Student: The target is a Kazal-like domain-containing protein from Bacteroidota, with this sequence: MKTPHKLSFFALLITIFMLMGCEREAAVIIPKCVERPQPNCYCPMVYDPVCGCNGVTYSNGCVAGCNGIVDYTKGACNSNHNTM

The starting binder is a nanobody, numbered sequentially along its chain: QVQLVESGGGLVQPGGSLRLSCAASGSTVRPLGSGWYRQAPGKQRELVAHITGGGITYYADSVKGRFTISRDNAKNTVYLQMNSLKPEDTAVYYCNEMTVPAGAIAEGLGNVYSSWGQGTQVTVSS

Structure prediction before any mutation:
Amino acid sequence: MKTPHKLSFFALLITIFMLMGCEREAAVIIPKCVERPQPNCYCPMVYDPVCGCNGVTYSNGCVAGCNGIVDYTKGACNSNHNTM
Amino acid sequence: QVQLVESGGGLVQPGGSLRLSCAASGSTVRPLGSGWYRQAPGKQRELVAHITGGGITYYADSVKGRFTISRDNAKNTVYLQMNSLKPEDTAVYYCNEMTVPAGAIAEGLGNVYSSWGQGTQVTVSS
Repeated sequence: MKTPHKLSFFALLITIFMLMGCEREAAVIIPKCVERPQPNCYCPMVYDPVCGCNGVTYSNGCVAGCNGIVDYTKGACNSNHNTM
Repeated sequence: QVQLVESGGGLVQPGGSLRLSCAASGSTVRPLGSGWYRQAPGKQRELVAHITGGGITYYADSVKGRFTISRDNAKNTVYLQMNSLKPEDTAVYYCNEMTVPAGAIAEGLGNVYSSWGQGTQVTVSS
């Protein structure tokens, strides 16, 4: 037995830590401005359109919020193709 | 099925504050959304503020920053805190509750019921 157990255990911990070092890419995996439906969410039937950061026109800010879109501007996405 | 009772209206000077309350009673599974609407003489009823069952709020532009909607689920009561009141806020204020029938889980399937209170007068005048 030439390898002490402590070195093997320490090497295992370093390996686990190196795998977790990819958390920088986890921030890339969480895209901004993606729809995420919200529970218990019913909105008024009011037309006051907003343009979500995702390029989708919502009938009002409540509908945008119920789809998880909190970044939006007043007004429908315009015809100059700022929308996606 | 749901009875709504508004309170807290009255006469107030410009720049003043009022807090409206809407107490809900009756059979309901869970409120899906609650709102305050108002109607001034000669005008159509308009949405003032709305809060979803999940707490997402929405305000008309004319009241944003001055009015705050909130809900106390333990009391089945929705509030409208109205600050910096202006004469143009003078109206009858109605609360609205959106619910599904007891035992139903058909949210978003057209089985949502809308209940209205009788209204409370708010008058902003010097």

Tutor: Every structure here, and every verdict on whether a mutation strengthens, weakens or preserves binding, is computed rather than measured.

Student: The first round is M98Q, in the binder's CDR3, where the methionine rests against the target's Y42. Is there any binding penalty?

Tutor: None; the prediction is a large bonus, and this becomes the working design. Q98 still rests against Y42, and elsewhere the binder's K64 comes near the target's K74, a pairing of like charges that would hardly help. The contacts don't explain the gain, though a polar amide may suit these surroundings better than a thioether.

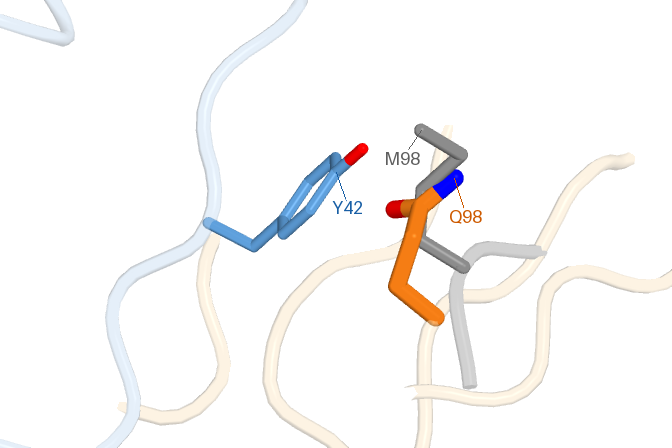
M98Q beside the target's Y42, with the old side chain in gray, the new one in orange and the target in blue. Here and below, any dashes link polar atoms that lie close in one sampled model; a bond that most other predictions lack is treated as absent in the text.

Student: A106, also in the binder's CDR3, has no stable contact with the target. Does A106E compromise recognition?

Tutor: No, predicted recognition is unaffected. The glutamate finds no lasting partner either, so its charge probably stays in solvent. The working design keeps alanine.

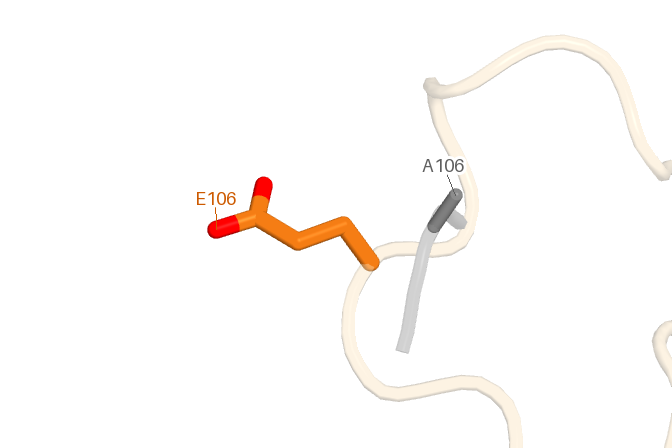
A106E, with the old binder laid onto the new pose and no target residue near enough to draw.

Student: I56 in CDR2 lies against G65 and C66 of the target's helix. Is the I56Y variant a stronger binder than the working design?

Tutor: No, it is predicted to be far weaker, so isoleucine stays. The variant cannot be placed reliably on the target, which leaves its contacts unknown. Glycine exposes the helix backbone, and a compact aliphatic group may fit that surface better than a long aromatic one.

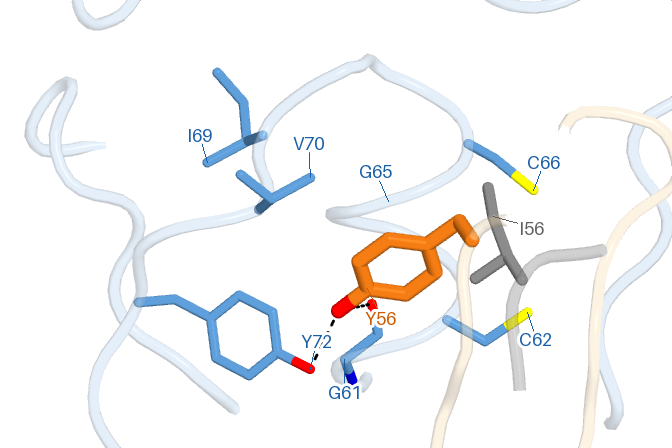
I56Y with the target's G61, C62, G65, C66, I69, V70 and Y72.

Student: P31 in CDR1 only grazes the target's N40. Can you tell me whether P31S damages the interface?

Tutor: Binding is expected to hold, with no gain, so the mutation is not kept. Serine grazes N40 just as lightly, which suggests that the interface depends little on proline's rigid ring here.

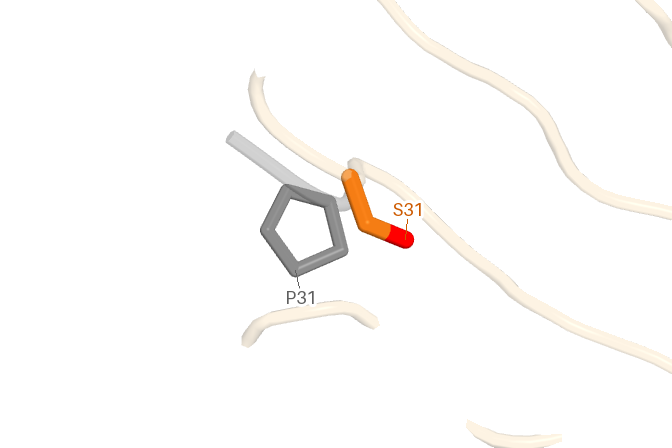
P31S, with no target residue close enough to be drawn.

Student: T28 in CDR1 makes no persistent contact with the target. Assume T28N is introduced. Is binding predicted to drop?

Tutor: No, it's predicted to stay level. Asparagine doesn't engage the target either, and exchanging small polar residues outside the interface plausibly matters little. The working design is unchanged.

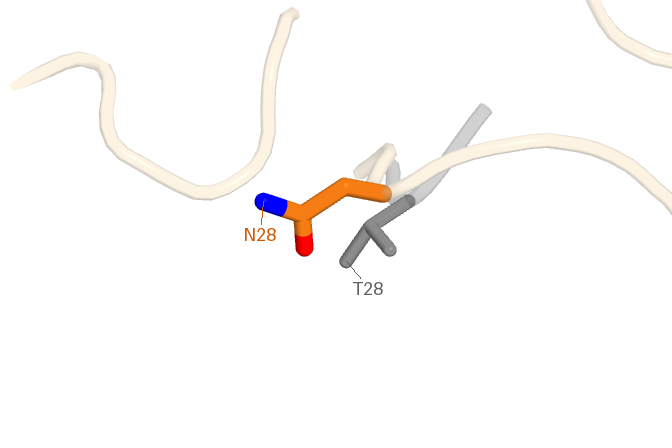
T28N, with no target residue within drawing range.

Student: T52 in CDR2 sits against the target's C41. Does the T52D variant show enhanced affinity over the working design?

Tutor: No, predicted affinity is greatly diminished, and threonine stays. No trustworthy bound arrangement emerges, so the reason is an inference: aspartate gives up threonine's methyl group and brings a charge, costly to strip of water, up against a nonpolar cysteine.

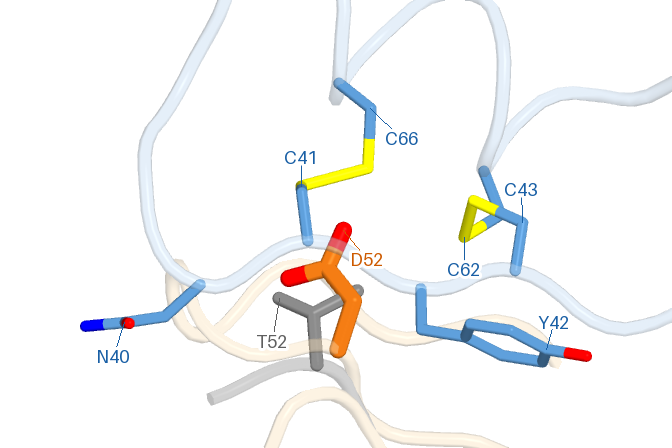
T52D laid onto the earlier design's pose, with the target's N40, C41, Y42, C43, C62 and C66.

Student: Next is I56Y/V112I. The binder's I56 meets the target's G65 and C66, while V112 in CDR3 leans on the target's Y42. Any binding penalty from the pair?

Tutor: Yes, a predicted penalty, and neither mutation is kept. Y56 lies along the target's G61, C62 and G65, hydrogen bonding to the G61 backbone and to Y72, but leaves C66. I112 still meets Y42, and the binder's Y58 picks up the target's P44. The new bonds apparently don't make up for isoleucine's fit. The loss is milder than with I56Y alone, though the contacts don't show how V112I might soften it.

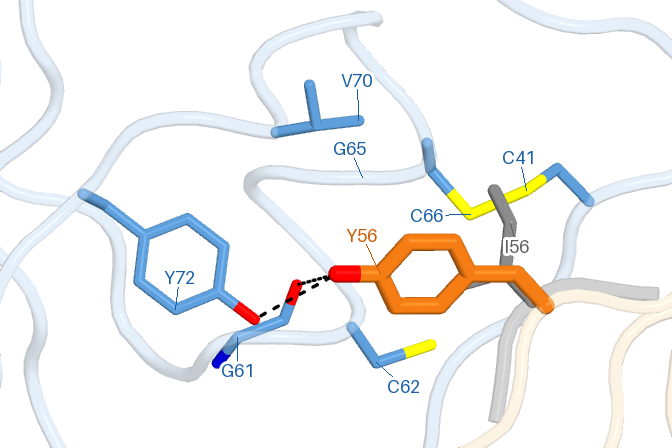
I56Y with the target's C41, G61, C62, G65, C66, V70 and Y72.

Student: The binder's T28 has no regular partner, whereas G54 in CDR2 shares a backbone-to-backbone hydrogen bond with the target's N40. Does T28N/G54P compromise recognition?

Tutor: No, recognition is predicted to improve, and both mutations join M98Q in the working design. N28 remains unengaged. P54 trades the hydrogen bond for contact with the target's C41, and the binder's Y58 settles against the target's D48. Since T28N alone is neutral on the same background, G54P is the likely cause. Proline has no backbone NH to donate, but its ring offers nonpolar surface and may stiffen the loop in a useful shape.

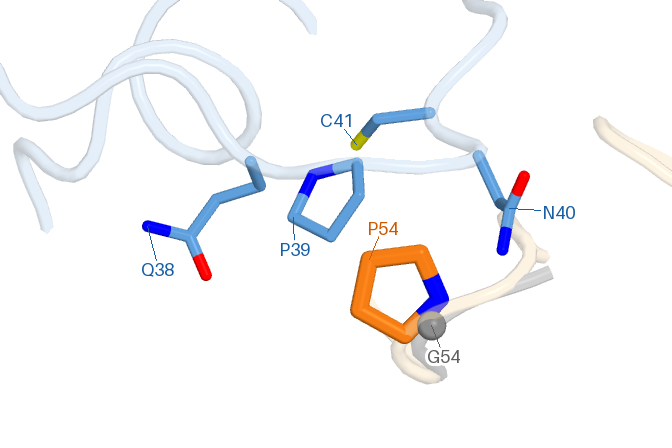
G54P with the target's Q38, P39, N40 and C41.

Student: Now take T52S/V100L. The binder's T52 rests on the target's C41, and V100 in CDR3 has no stable contact. Is this variant a stronger binder than the working design?

Tutor: No, it is modelled as weaker and is set aside. S52 only brushes the target's C41, Y42, C62 and C66, and L100 only brushes N40. The binder's H50 gains contact with the target's Y42, but its R30 and G53 lose their hydrogen bonds to N40. Removing threonine's methyl may loosen this region, although neither mutation is tested alone, so the blame is uncertain.

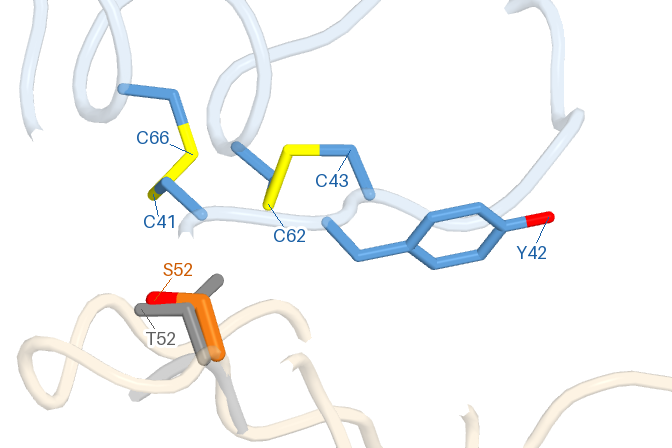
T52S with the target's C41, Y42, C43, C62 and C66.

Student: I105 in CDR3 has no lasting hold on the target. Would you be able to tell me whether I105P damages the interface?

Tutor: In the prediction, binding likely holds. Proline makes no steady contact either, and this part of the loop seems to tolerate a restricted backbone. The working design keeps isoleucine.

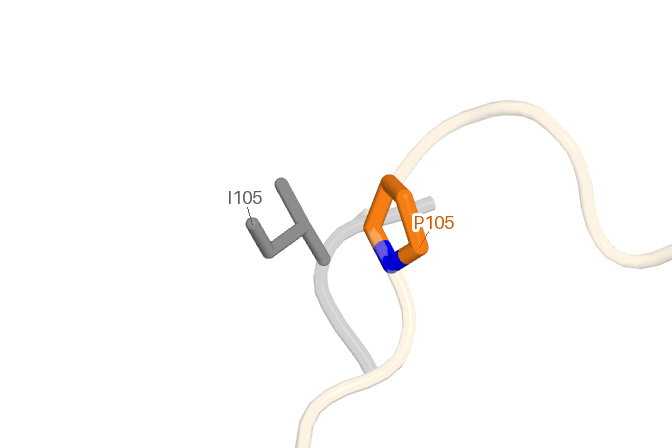
I105P, with no target residue near enough to appear.

Student: L32 in CDR1 touches the target's N40, and its backbone hydrogen bonds to that of the target's Y42. Suppose L32V is introduced. Is binding predicted to drop?

Tutor: No, it's predicted to stay level, and leucine remains. V32 preserves both interactions and also rests against Y42. A bond between backbones needs no particular side chain, which may be why a shorter hydrophobic residue serves equally well.

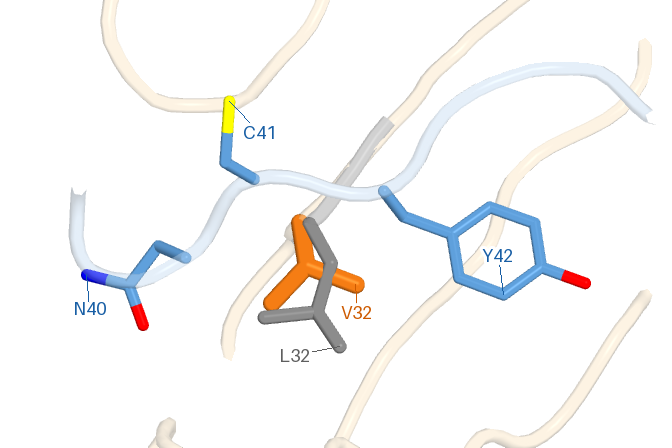
L32V with the target's N40, C41 and Y42.

Student: A106E comes up again, now on the working design with T28N/G54P, where the binder's A106 still lacks a stable contact. Does the variant show enhanced affinity?

Tutor: No, computed affinity is comparable, and the mutation is not adopted. Once more the glutamate forms nothing lasting with the target, so its charge probably neither earns nor costs much.

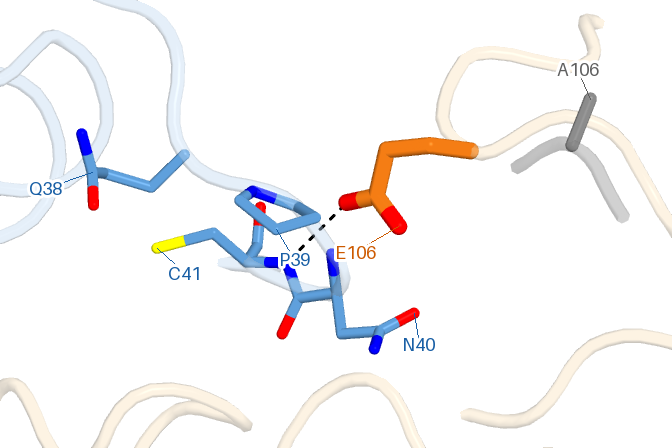
A106E with the target's Q38, P39, N40 and C41.

Student: Is there any binding penalty from I105G, at the CDR3 position where isoleucine has no consistent partner?

Tutor: None is predicted, and no bonus either, so the working design stands. Glycine is similarly unengaged. With both flexible glycine and rigid proline tolerated, this position appears to contribute little to the interface.

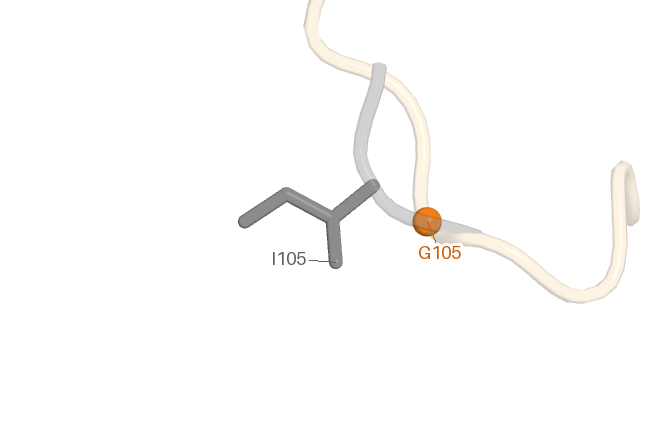
I105G, with no target residue close enough to show.

Student: Does I56E compromise recognition? The binder's isoleucine still lies on the target's G65 and C66.

Tutor: Yes, predicted recognition is severely compromised, and the mutation is dropped. There is no dependable pose from which to read new contacts. The likely difficulty is that glycine and cysteine offer a carboxylate no countercharge, while isoleucine's hydrophobic contact is lost.

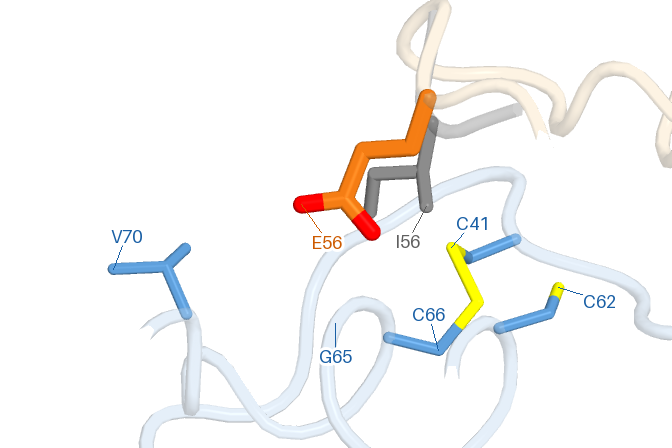
I56E laid onto the earlier design's pose, with the target's C41, C62, G65, C66 and V70.

Student: Consider P31S/I56Y. The binder's P31 skims the target's N40, and its I56 covers the target's G65 and C66. Is this variant a stronger binder than the working design?

Tutor: No, it is predicted to be weaker, and neither mutation carries forward. S31 still skims N40. Y56 contacts the target's Q38, G65 and V70 but not C66, and the binder's Y58 gains the target's C62. Tyrosine is the probable cause, since P31S alone is neutral in an earlier round and every variant with Y56 fares worse. Its ring may be unable to sit where isoleucine does.

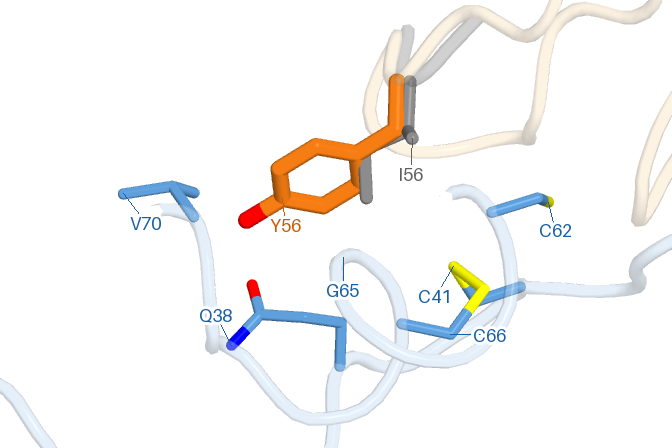
I56Y with the target's Q38, C41, C62, G65, C66 and V70.

Student: Can you tell me whether T52I damages the interface, where the binder's threonine meets the target's C41?

Tutor: Yes, binding is expected to suffer badly, so threonine stays. The variant has no reliable placement on the target. Isoleucine keeps the branched shape but replaces the hydroxyl with a larger, nonpolar group. Together with the aspartate and serine variants, this suggests a snug site that suits threonine's size and mixed polarity.

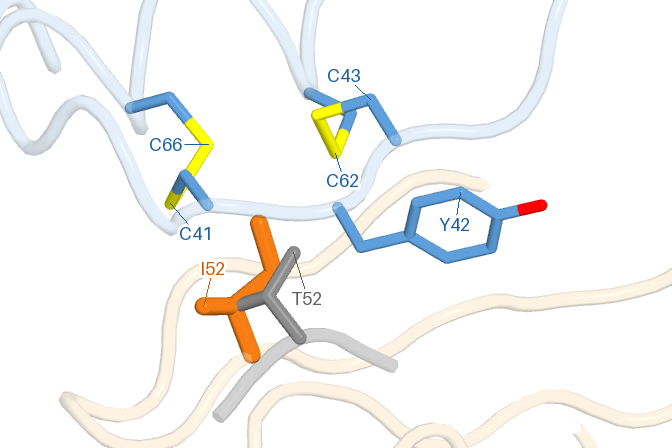
T52I with the target's C41, Y42, C43, C62 and C66.

Student: The binder's Q98 rests against the target's Y42. Assume Q98M is introduced, restoring the starting residue. Is binding predicted to drop?

Tutor: Yes, it's predicted to drop sharply, and glutamine is retained. M98 touches the target's Y42 and C43, while the binder's L32 gains Y42 and its Y58 gains C62. Meanwhile the binder's I56 loses the target's C66, and its K64 moves away from the target's K74. These shifts don't clearly explain so large a loss, but the preference for glutamine matches the first round.

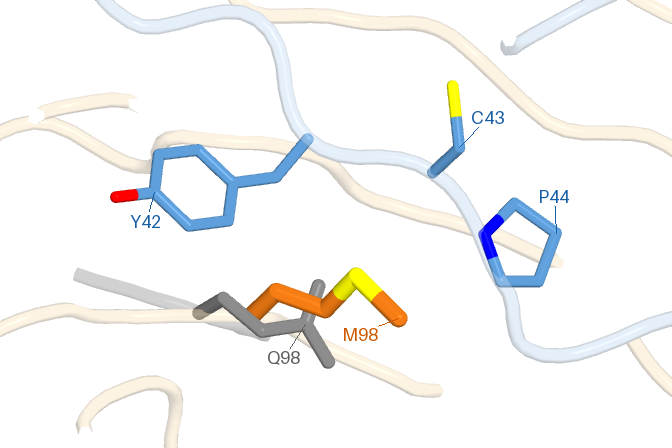
Q98M with the target's Y42, C43 and P44.

Student: Which design is the best overall?

Tutor: The one carrying T28N/G54P/M98Q, which is predicted to bind far better than the start, with moderate confidence in its modelled interface. Its sequence is: QVQLVESGGGLVQPGGSLRLSCAASGSNVRPLGSGWYRQAPGKQRELVAHITGPGITYYADSVKGRFTISRDNAKNTVYLQMNSLKPEDTAVYYCNEQTVPAGAIAEGLGNVYSSWGQGTQVTVSS

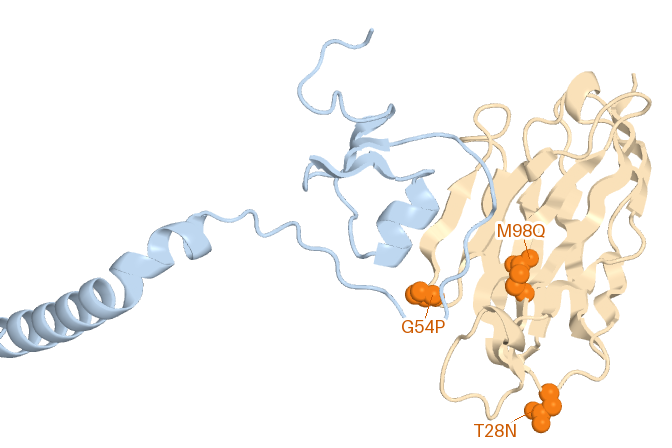
The whole final complex, with the target in pale blue, the binder in pale orange and the side chains that differ from the start as orange spheres.

Student: What does this target want from a binder?

Tutor: The predictions favor a binder that follows the target's loop from P39 to V46. The binder's L32 and G53 pair their backbones with the target's Y42 and N40, and its R30, H50 and E107 add hydrogen bonds to that stretch. Its Q98 and V112 lean on Y42, and its L47 covers P44 and V46. Farther along, the binder's Y58 hydrogen bonds to the target's D48 and its D61 forms a salt bridge with K74, though no round tests either.

For side chains, the predictions favor glutamine over methionine at binder position 98, threonine at 52 and proline at 54 against the target's C41, and compact, hydrophobic isoleucine at 56 against the helix. Leucine and valine both serve at 32, and positions 28, 31, 105 and 106 seem indifferent to the mutations tried. The predictions argue against acidic or bulkier residues at 52 and 56, and possibly against trimming 52 to serine, and they show that added contacts need not mean a better fit.